# Antibody replacements against a Fic family protein

The target is a Fic family protein from Pseudomonadota: MDFSSPLRRCAAAPQIPRLLDVFERDCLAKYMPCRPDLDENLIRAIAVTHVEFILIHPFREGNGRLSRLLADVMAVQAGYVPLDYSSWERNKEAYFAAINQGLNCNYEPMEYWVRQALWT

The starting antibody Fv, numbered sequentially along each chain, is: VH: QVQLVQSGAEVKKPGSSVKVSCKASGGSFRNSIISWVRQAPGQGLEWMGGILLISGTTNYAQKFQGRVTITADESTSTAYMELSSLRSEDTAVYYCARKRRRNKDDEDDEDVIKMIWGQGTTVTVSS VL: QSALTQPASVSASPGQSITISCTGTSSDIEYMILVSWYQQHPGKAPKLLIFDNSVRPSGVSHRFSGSKSGNTASLTISGLQAEDEADYYCSSLGADGFRVFGTGTKVTVL

Predicted structure:
């Protein structure tokens, strides 16, 4: 695959340490620990955190599983159960489109998928 | 075998409240989402709200916000829907429906995914 | 509260196929990401036929199929039988967390 094509949508390797510092400060420190009384904030917190981790893409493999593990931890901290990702797997094209909207700072499509996974 | 059994029919006056119960038997109650859906005579289905039983979190349709309260009692495996300030247009059959969330035991997933409905509770609001 | 638009009625003879459409408003396209279909016989509670646009739960006849294209979902009943005479509703979870039902379609078997 052409190096310039896919990496324009994901962080280049030299940028990853800085982007992870920003992610920790702006997502993890902001949204965690998740509180049970902030349901709409929880959905946004998970959606933003999930999208930003995937876009940083800090590891060669396992980024999807780690981002879902983080989402599950956030949900459980807020008093929910781990999310049900089965609809995401059945509808991968729409799920990936929601991830790509994060490049435009639009997290509403991912909020839909998070809400669906929490309430299913 | 999972069943939802709802409380009996009610006749109410305008301005009063009604509380409909929905008792689950069989299976885990806590791993469920309970939704309340109503249907006026000759009309379609209307979602009122739901409760995620493990957290107690509720979500209400905007039309019913402020008039509906959905609760649950885990010790009796019973969910409740209370609708206040009743009007004649609230005359309907009220259904509870249960969707069990997937647990870590994969052998039960196909049966757990099914949505199970209560038999319905007729509420008549008349002067 | 918005409703998803369905035809009021559809009729066909036994053995024929019918398709029921379910359309969200153009301003509410998010309502149409994942669509479910329910069957309701008179005096009975609804029954889930299709979820996630096209997935049949176990125990649902393969004569029922679902699809979605853009802002329109479709339920197809092939090999129409007398017991298929019922009301059919689509449903979706909106972006604001509210579940919405379609207006309903009465299927008559001639």
């Amino acid at each position: 695959m052409d190096f310039s094509s896919p990496l324009r949508r994901c962080a280049a390797a030299p940028q990853i340490p800085r982007l992870l510092d920003v992610f920790e400060r702006d997502c993890l420190a902001k949204y965690m620990p998740c509180r049970p009384d902030l349901d709409e904030n929880l959905i946004r917190a998970i959606a933003v955190t999930h999208v930003e981790f995937i876009l940083i893409h800090p590891f060669r493999e396992g980024n999807g599983r780690l981002s879902r593990l983080l989402a599950d931890v956030m949900a459980v901290q807020a008093g929910y159960v781990p999310l049900d990702y089965s609809s995401w797997e059945r509808n991968k094209e729409a799920y990936f489109a929601a991830i790509n909207q994060g490049l435009n700072c639009n997290y509403e499509p991912m909020e839909y998928w998070v809400r669906q996974a929490l309430w299913t | 075998q999972v069943q939802l059994v709802q409380s009996g029919a009610e006749v109410k006056k305008p301005g009063s409240s009604v509380k409909v119960s929905c008792k689950a038997s069989g299976g885990s109650f806590r791993n469920s989402i309970i939704s309340w859906v109503r249907q006026a005579p000759g009309q379609g289905l209307e979602w009122m709200g739901g409760i995620l039983l493990i957290s107690g979190t509720t979500n209400y349709a905007q039309k019913f916000q402020g008039r509906v309260t959905i609760t649950a009692d885990e010790s009796t495996s019973t969910a409740y829907m209370e609708l206040s300030s009743l009007r004649s247009e609230d005359t309907a059959v009220y259904y509870c429906a249960r969707k069990r969330r997937r647990n870590k035991d994969d052998e039960d997933d196909e049966d757990v995914i099914k949505m199970i409905w209560g038999q319905g509770t007729t509420v008549t609001v008349s002067s | 509260q918005s409703a998803l638009t369905q035809p009021a009625s559809v009729s066909a003879s036994p053995g024929q196929s019918i398709t029921i459409s379910c359309t969200g408003t153009s301003s509410d396209i998010e309502y149409m990401i994942l669509v479910s279909w329910y069957q309701q016989h008179p005096g009975k509670a609804p029954k889930l036929l299709i979820f996630d646009n096209s997935v049949r739960p176990s125990g649902v006849s393969h004569r029922f199929s679902g699809s979605k294209s853009g802002n329109t979902a479709s339920l197809t009943i092939s090999g129409l039988q007398a017991e298929d005479e019922a009301d059919y509703y689509c449903s979706s979870l909106g972006a604001d967390g509210f579940r919405v039902f379609g207006t309903g379609t009465k299927v008559t078997v001639l």

All structures and binding effects described here come from computation, not from experiment.

## Step 1: heavy-chain Ile54 to leucine, light-chain Ile33 to glutamate

With leucine in place of heavy-chain Ile54 and glutamate in place of light-chain Ile33, predicted affinity is essentially unchanged. In CDR-H2, Leu54 keeps the target's Val81 but loses Tyr80; in CDR-L1, Glu33 keeps Tyr112 but loses Trp113. Light-chain Asp52 gives up its hydrogen bond to target Ser87, while the heavy-chain Arg102 backbone gains one to Asp84, perhaps compensating. The starting design remains the parent sequence.

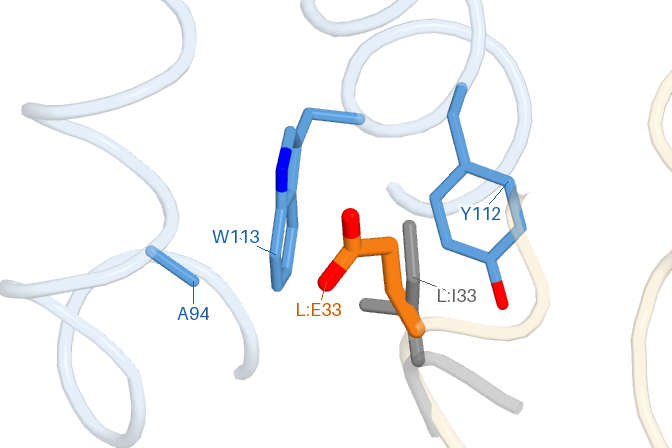
Glutamate (orange) in place of light-chain Ile33 (gray), with target Ala94, Tyr112 and Trp113 (blue). These views use one predicted model apiece and draw its polar contacts as dashes; the text follows the consensus of the predictions, so the two can differ.

## Step 2: light-chain Ile33 to valine

Valine in place of light-chain Ile33 leaves predicted affinity about level. Though a carbon shorter, it still rests against the target's Tyr112 and Trp113, so that carbon seems dispensable. The bond from heavy-chain Arg102 to target Asp84 appears again. The parent sequence stays.

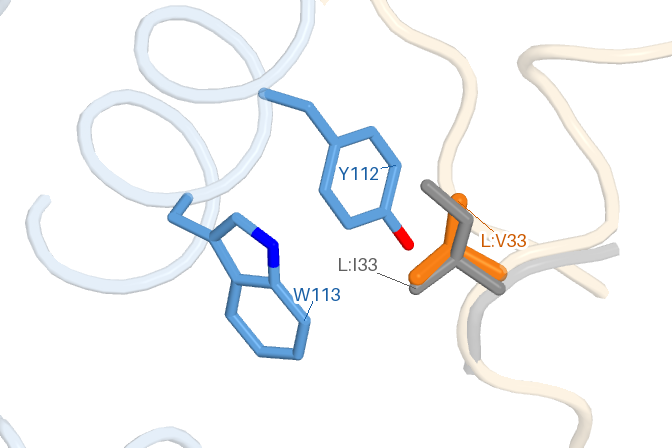
Valine in place of light-chain Ile33, with target Tyr112 and Trp113.

## Step 3: heavy-chain Leu52 to tyrosine, light-chain Gly94 to arginine

Predicted affinity decreases with tyrosine in place of heavy-chain Leu52 and arginine in place of light-chain Gly94. Leu52 lies against the target's Tyr80 and Trp119, and Gly94, in CDR-L3, grazes Tyr112 and Arg115. The variant cannot be placed reliably. Either larger side chain might crowd the interface, and the pair is dropped.

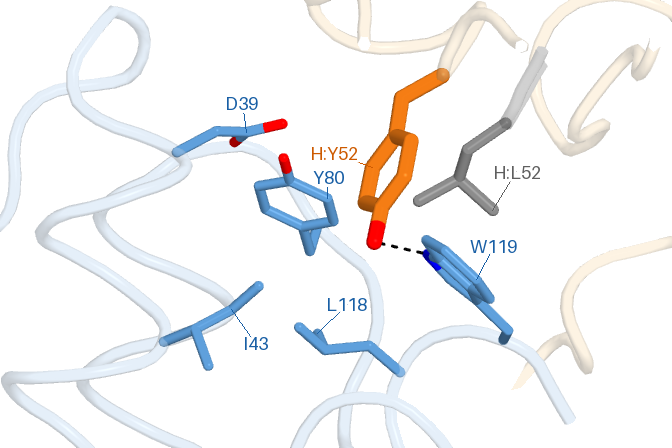
Tyrosine in place of heavy-chain Leu52, with target Asp39, Ile43, Tyr80, Leu118 and Trp119.

## Step 4: heavy-chain Ile33 and light-chain Gly94 to leucine

Leucine in place of both heavy-chain Ile33 and light-chain Gly94 decreases predicted affinity, and neither is kept. Ile33, in CDR-H1, sits against the target's Trp119 and Thr120, but the variant's orientation is uncertain. Both decreases so far involve Gly94, suggesting little room there, although its replacement is never isolated.

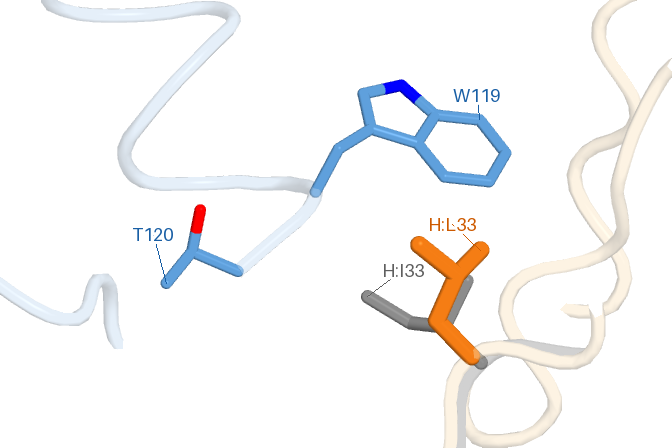
Leucine in place of heavy-chain Ile33, overlaid on the parent's pose, with target Trp119 and Thr120.

## Step 5: heavy-chain Ile54 to valine, light-chain Asp52 to glycine

When valine stands in place of heavy-chain Ile54 and glycine in place of light-chain Asp52, predicted affinity decreases. No dependable complex emerges. Glycine cannot supply the CDR-L2 aspartate's hydrogen bond to target Ser87 or its salt bridge with Arg90, a plausible cost, though valine may also cover Tyr80 and Val81 less well. Both are discarded.

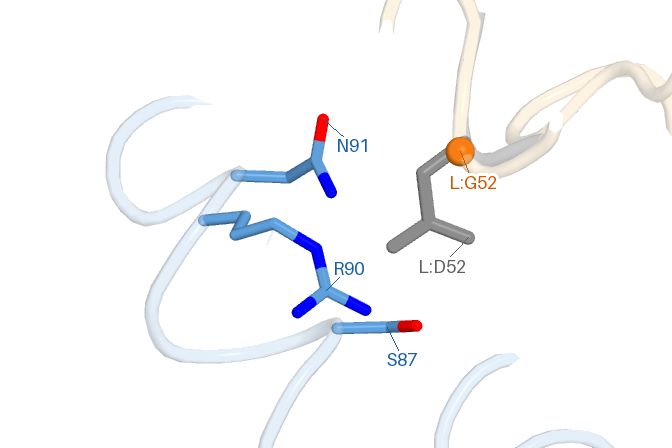
Glycine in place of light-chain Asp52, overlaid on the parent's pose, with target Ser87, Arg90 and Asn91.

## Step 6: light-chain Asp96 to serine

Serine in place of light-chain Asp96 increases predicted affinity. The CDR-L3 aspartate only skims the target's Arg115; serine skims both Arg115 and Glu40. Removing a negative charge near Glu40 may relieve repulsion. Heavy-chain Arg102 also bonds to target Asp84, but that brought no net gain earlier. This variant becomes the parent sequence.

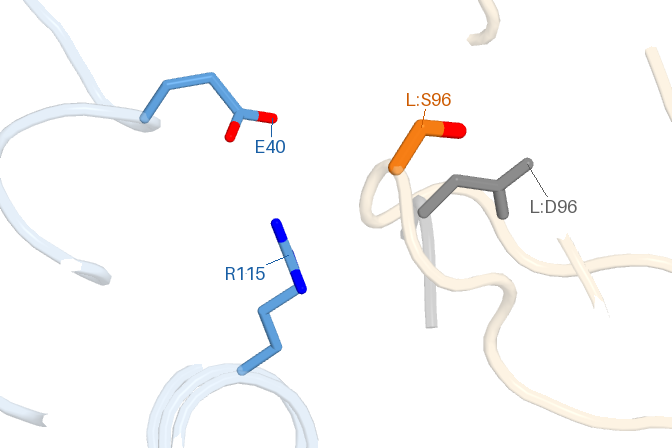
Serine in place of light-chain Asp96, with target Glu40 and Arg115.

## Step 7: light-chain Phe51 to glutamine

Predicted affinity decreases with glutamine in place of light-chain Phe51, a framework residue. Both side chains meet target Arg90 only lightly. Elsewhere, heavy-chain Leu52 gains contact with Tyr80 and light-chain Leu93 loses Gln116. The ring may support neighbouring loops or favor the arginine's charge, but the contacts settle little. Phe51 stays.

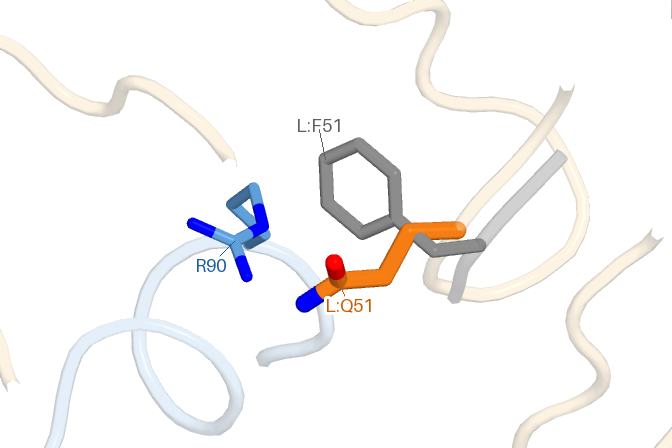
Glutamine in place of light-chain Phe51, with target Arg90.

## Step 8: heavy-chain Lys99 to glutamine

Glutamine in place of heavy-chain Lys99 decreases predicted affinity sharply. This CDR-H3 lysine just brushes Thr120, the target's last residue, yet without it the binding arrangement is unresolved. Its charge might complement the terminal carboxylate, or it might hold the loop in shape; so faint a contact cannot tell us. Lys99 is retained.

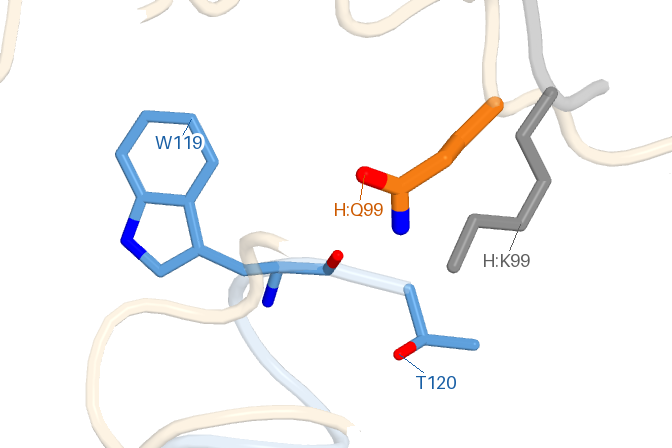
Glutamine in place of heavy-chain Lys99, overlaid on the parent's pose, with target Trp119 and Thr120.

## Step 9: heavy-chain Gly50 to aspartate

A large decrease in predicted affinity follows from aspartate in place of heavy-chain Gly50. The glycine, in CDR-H2, just reaches the target's Trp119, and the variant has no trustworthy placement. Aspartate probably forces bulk and charge into a tight space beside the indole ring. The parent sequence is unchanged.

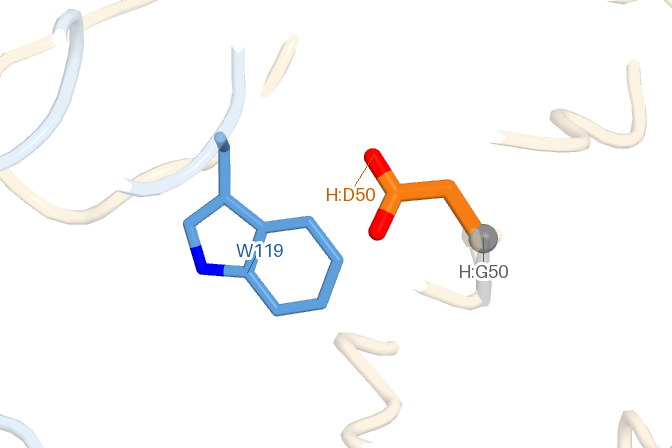
Aspartate in place of heavy-chain Gly50, overlaid on the parent's pose, with target Trp119.

## Step 10: light-chain Asp52 to glutamate

With glutamate in place of light-chain Asp52, predicted affinity holds steady. Like the parent's aspartate, it hydrogen-bonds to target Ser87 and Asn91 and pairs with Arg90, adding some packing against Ser87. The carboxylate seems to matter more than its reach. Asp52 stays.

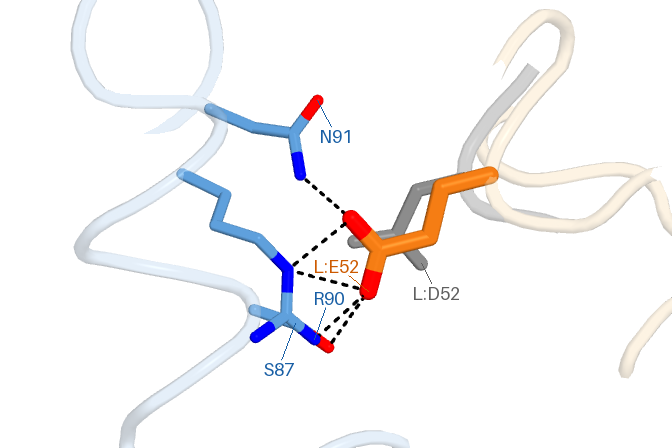
Glutamate in place of light-chain Asp52, with target Ser87, Arg90 and Asn91.

## Step 11: heavy-chain Thr57 to arginine, Lys104 to methionine

Arginine in place of heavy-chain Thr57, together with methionine in place of heavy-chain Lys104, increases predicted affinity. Thr57, in CDR-H2, lies against the target's Tyr80 and Trp119. Arginine keeps Tyr80 and reaches farther, forming a salt bridge with Asp39 and hydrogen bonds to the backbone of Pro36 and Ala78. Heavy-chain Leu52 and Ser55 also settle against Tyr80.

In CDR-H3, Lys104 has no lasting contact, whereas methionine meets target Tyr85 with a nonpolar surface. Either replacement could account for the gain, and both enter the parent sequence.

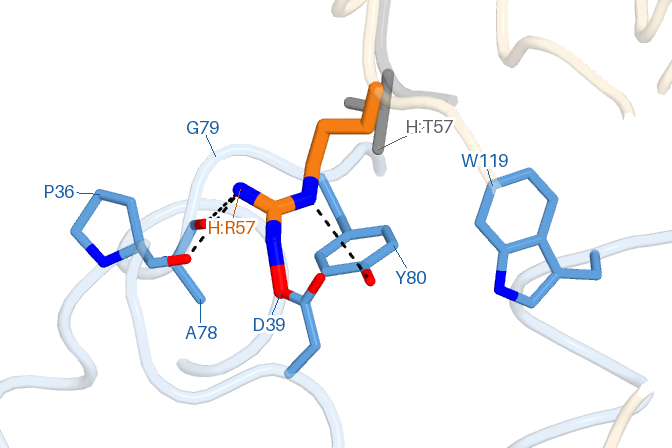
Arginine in place of heavy-chain Thr57, with target Pro36, Asp39, Ala78, Gly79, Tyr80 and Trp119.

## Step 12: heavy-chain Arg102 to lysine

Predicted affinity hardly moves with lysine in place of heavy-chain Arg102. This CDR-H3 arginine bonds through its backbone to target Asp84, leans on Ser86 and pairs with Glu89; lysine merely grazes Asp84 and Ser86. Heavy-chain Ser55 also loses Tyr80, and Arg57 loses Pro36. These contacts may contribute little, but Arg102 is kept.

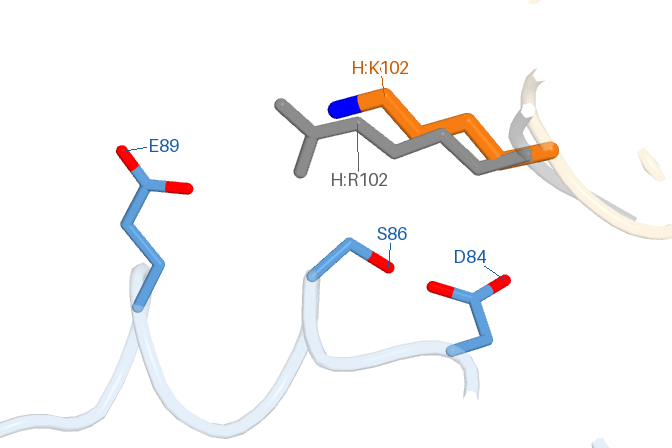
Lysine in place of heavy-chain Arg102, with target Asp84, Ser86 and Glu89.

## Step 13: light-chain Ala95 to serine, Arg99 to isoleucine

With serine in place of light-chain Ala95 and isoleucine in place of light-chain Arg99, predicted affinity increases. Neither original CDR-L3 residue holds a steady contact in the parent sequence, nor does Ser95, and Ile99 only brushes target Thr120. Heavy-chain Arg57 trades its bond to Pro36 for one to the Gly79 backbone, while heavy-chain Ile33 loses Thr120 and Leu52 loses Tyr80. These shifts do not explain the gain, which may reflect loop shape. Both replacements are carried forward.

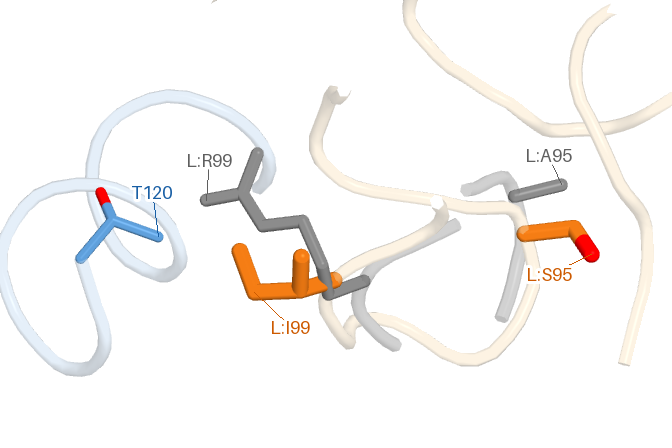
Serine in place of light-chain Ala95 and isoleucine in place of light-chain Arg99, with target Thr120.

## Step 14: light-chain Val55 to asparagine

Asparagine in place of light-chain Val55 decreases predicted affinity. Either residue at this CDR-L2 position makes only glancing contact with target Arg90. Heavy-chain Ile33 regains Thr120 and light-chain Leu34 packs against Tyr112, but heavy-chain Leu52 loses Val81 and Arg57 loses Gly79. The effect may be indirect, through a shift in the antibody's seating. Val55 remains.

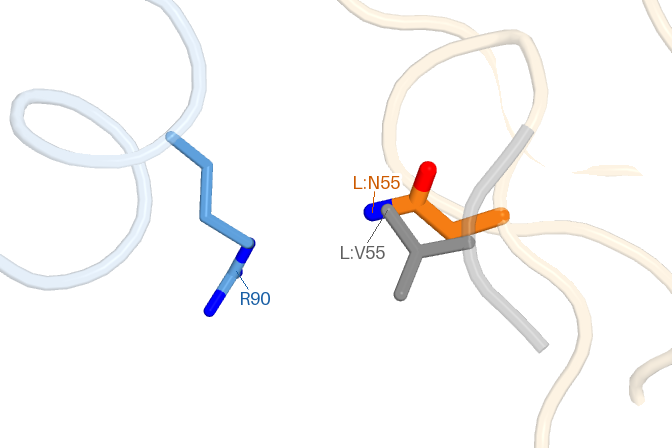
Asparagine in place of light-chain Val55, with target Arg90.

## Step 15: heavy-chain Ile54 to alanine, light-chain Asp52 to tryptophan

Predicted affinity decreases steeply with alanine in place of heavy-chain Ile54 and tryptophan in place of light-chain Asp52. Alanine scarcely reaches target Val81, which heavy-chain Leu52 also loses as it moves onto Tyr80. Tryptophan lies across Ser86, Ser87 and Arg90, but the aspartate's hydrogen bonds and salt bridge are gone, as is light-chain Phe51's packing against Arg90. Heavy-chain Arg57 exchanges Gly79 for Asp37 and Trp119. The new contacts apparently cannot repay the losses, though the two replacements cannot be separated. Neither is kept.

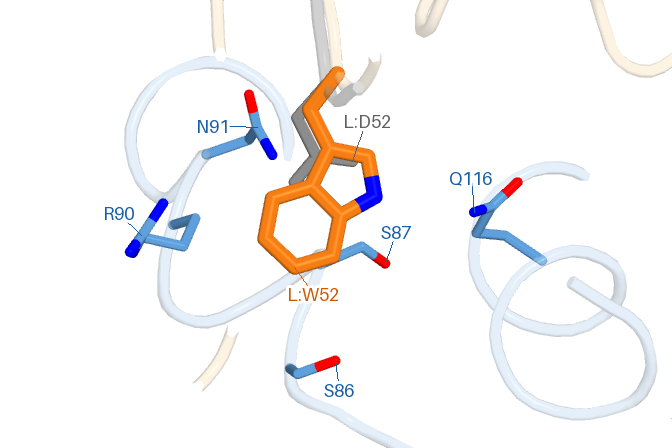
Tryptophan in place of light-chain Asp52, with target Ser86, Ser87, Arg90, Asn91 and Gln116.

## The final design

The best design is the parent sequence from step 13: VH: QVQLVQSGAEVKKPGSSVKVSCKASGGSFRNSIISWVRQAPGQGLEWMGGILLISGRTNYAQKFQGRVTITADESTSTAYMELSSLRSEDTAVYYCARKRRRNMDDEDDEDVIKMIWGQGTTVTVSS VL: QSALTQPASVSASPGQSITISCTGTSSDIEYMILVSWYQQHPGKAPKLLIFDNSVRPSGVSHRFSGSKSGNTASLTISGLQAEDEADYYCSSLGSSGFIVFGTGTKVTVL

It carries heavy-chain Arg57 and Met104 and light-chain Ser95, Ser96 and Ile99. Predicted affinity increases greatly over the start, with moderate confidence in the modelled interface.

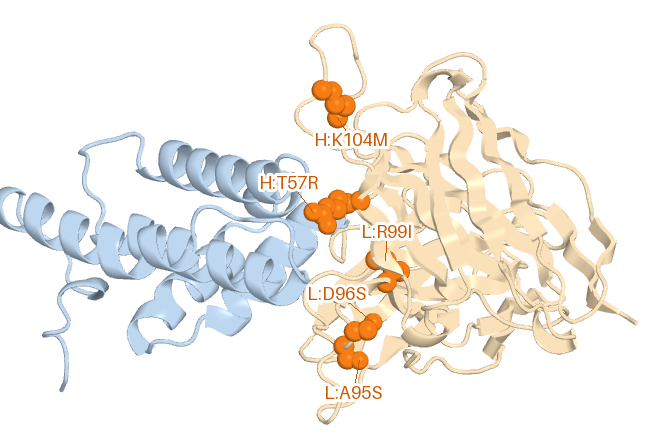
The final complex, with the target pale blue, the antibody pale orange and side chains that differ from the start as orange spheres.

## What this target wants

The predictions favor nonpolar cover for the target's Val81 and Trp119, supplied by heavy-chain Ile33, Leu52 and Ile54, and for Tyr112, Trp113 and Gln116, supplied by light-chain Ile33 (or valine), Leu34 and Leu93. Exposed target backbone suits long hydrogen-bond donors: heavy-chain Arg57 reaches Ala78 and Gly79, and Arg101 reaches Pro82, Ala117 and Leu118. The polar patch of Ser87, Arg90 and Asn91 appears to want a carboxylate at light-chain position 52, either aspartate or glutamate.

At the margins, the predictions favor serine over aspartate at light-chain 96, heavy-chain Met104 together with Arg57, and light-chain Ser95 together with Ile99. They argue against aspartate at heavy-chain Gly50, glutamine at heavy-chain Lys99, polar amides at light-chain Phe51 and Val55 and, less certainly, bulk at light-chain Gly94. Each of those residues touched the target only lightly when replaced, so a faint contact is no sign that a position is free to change.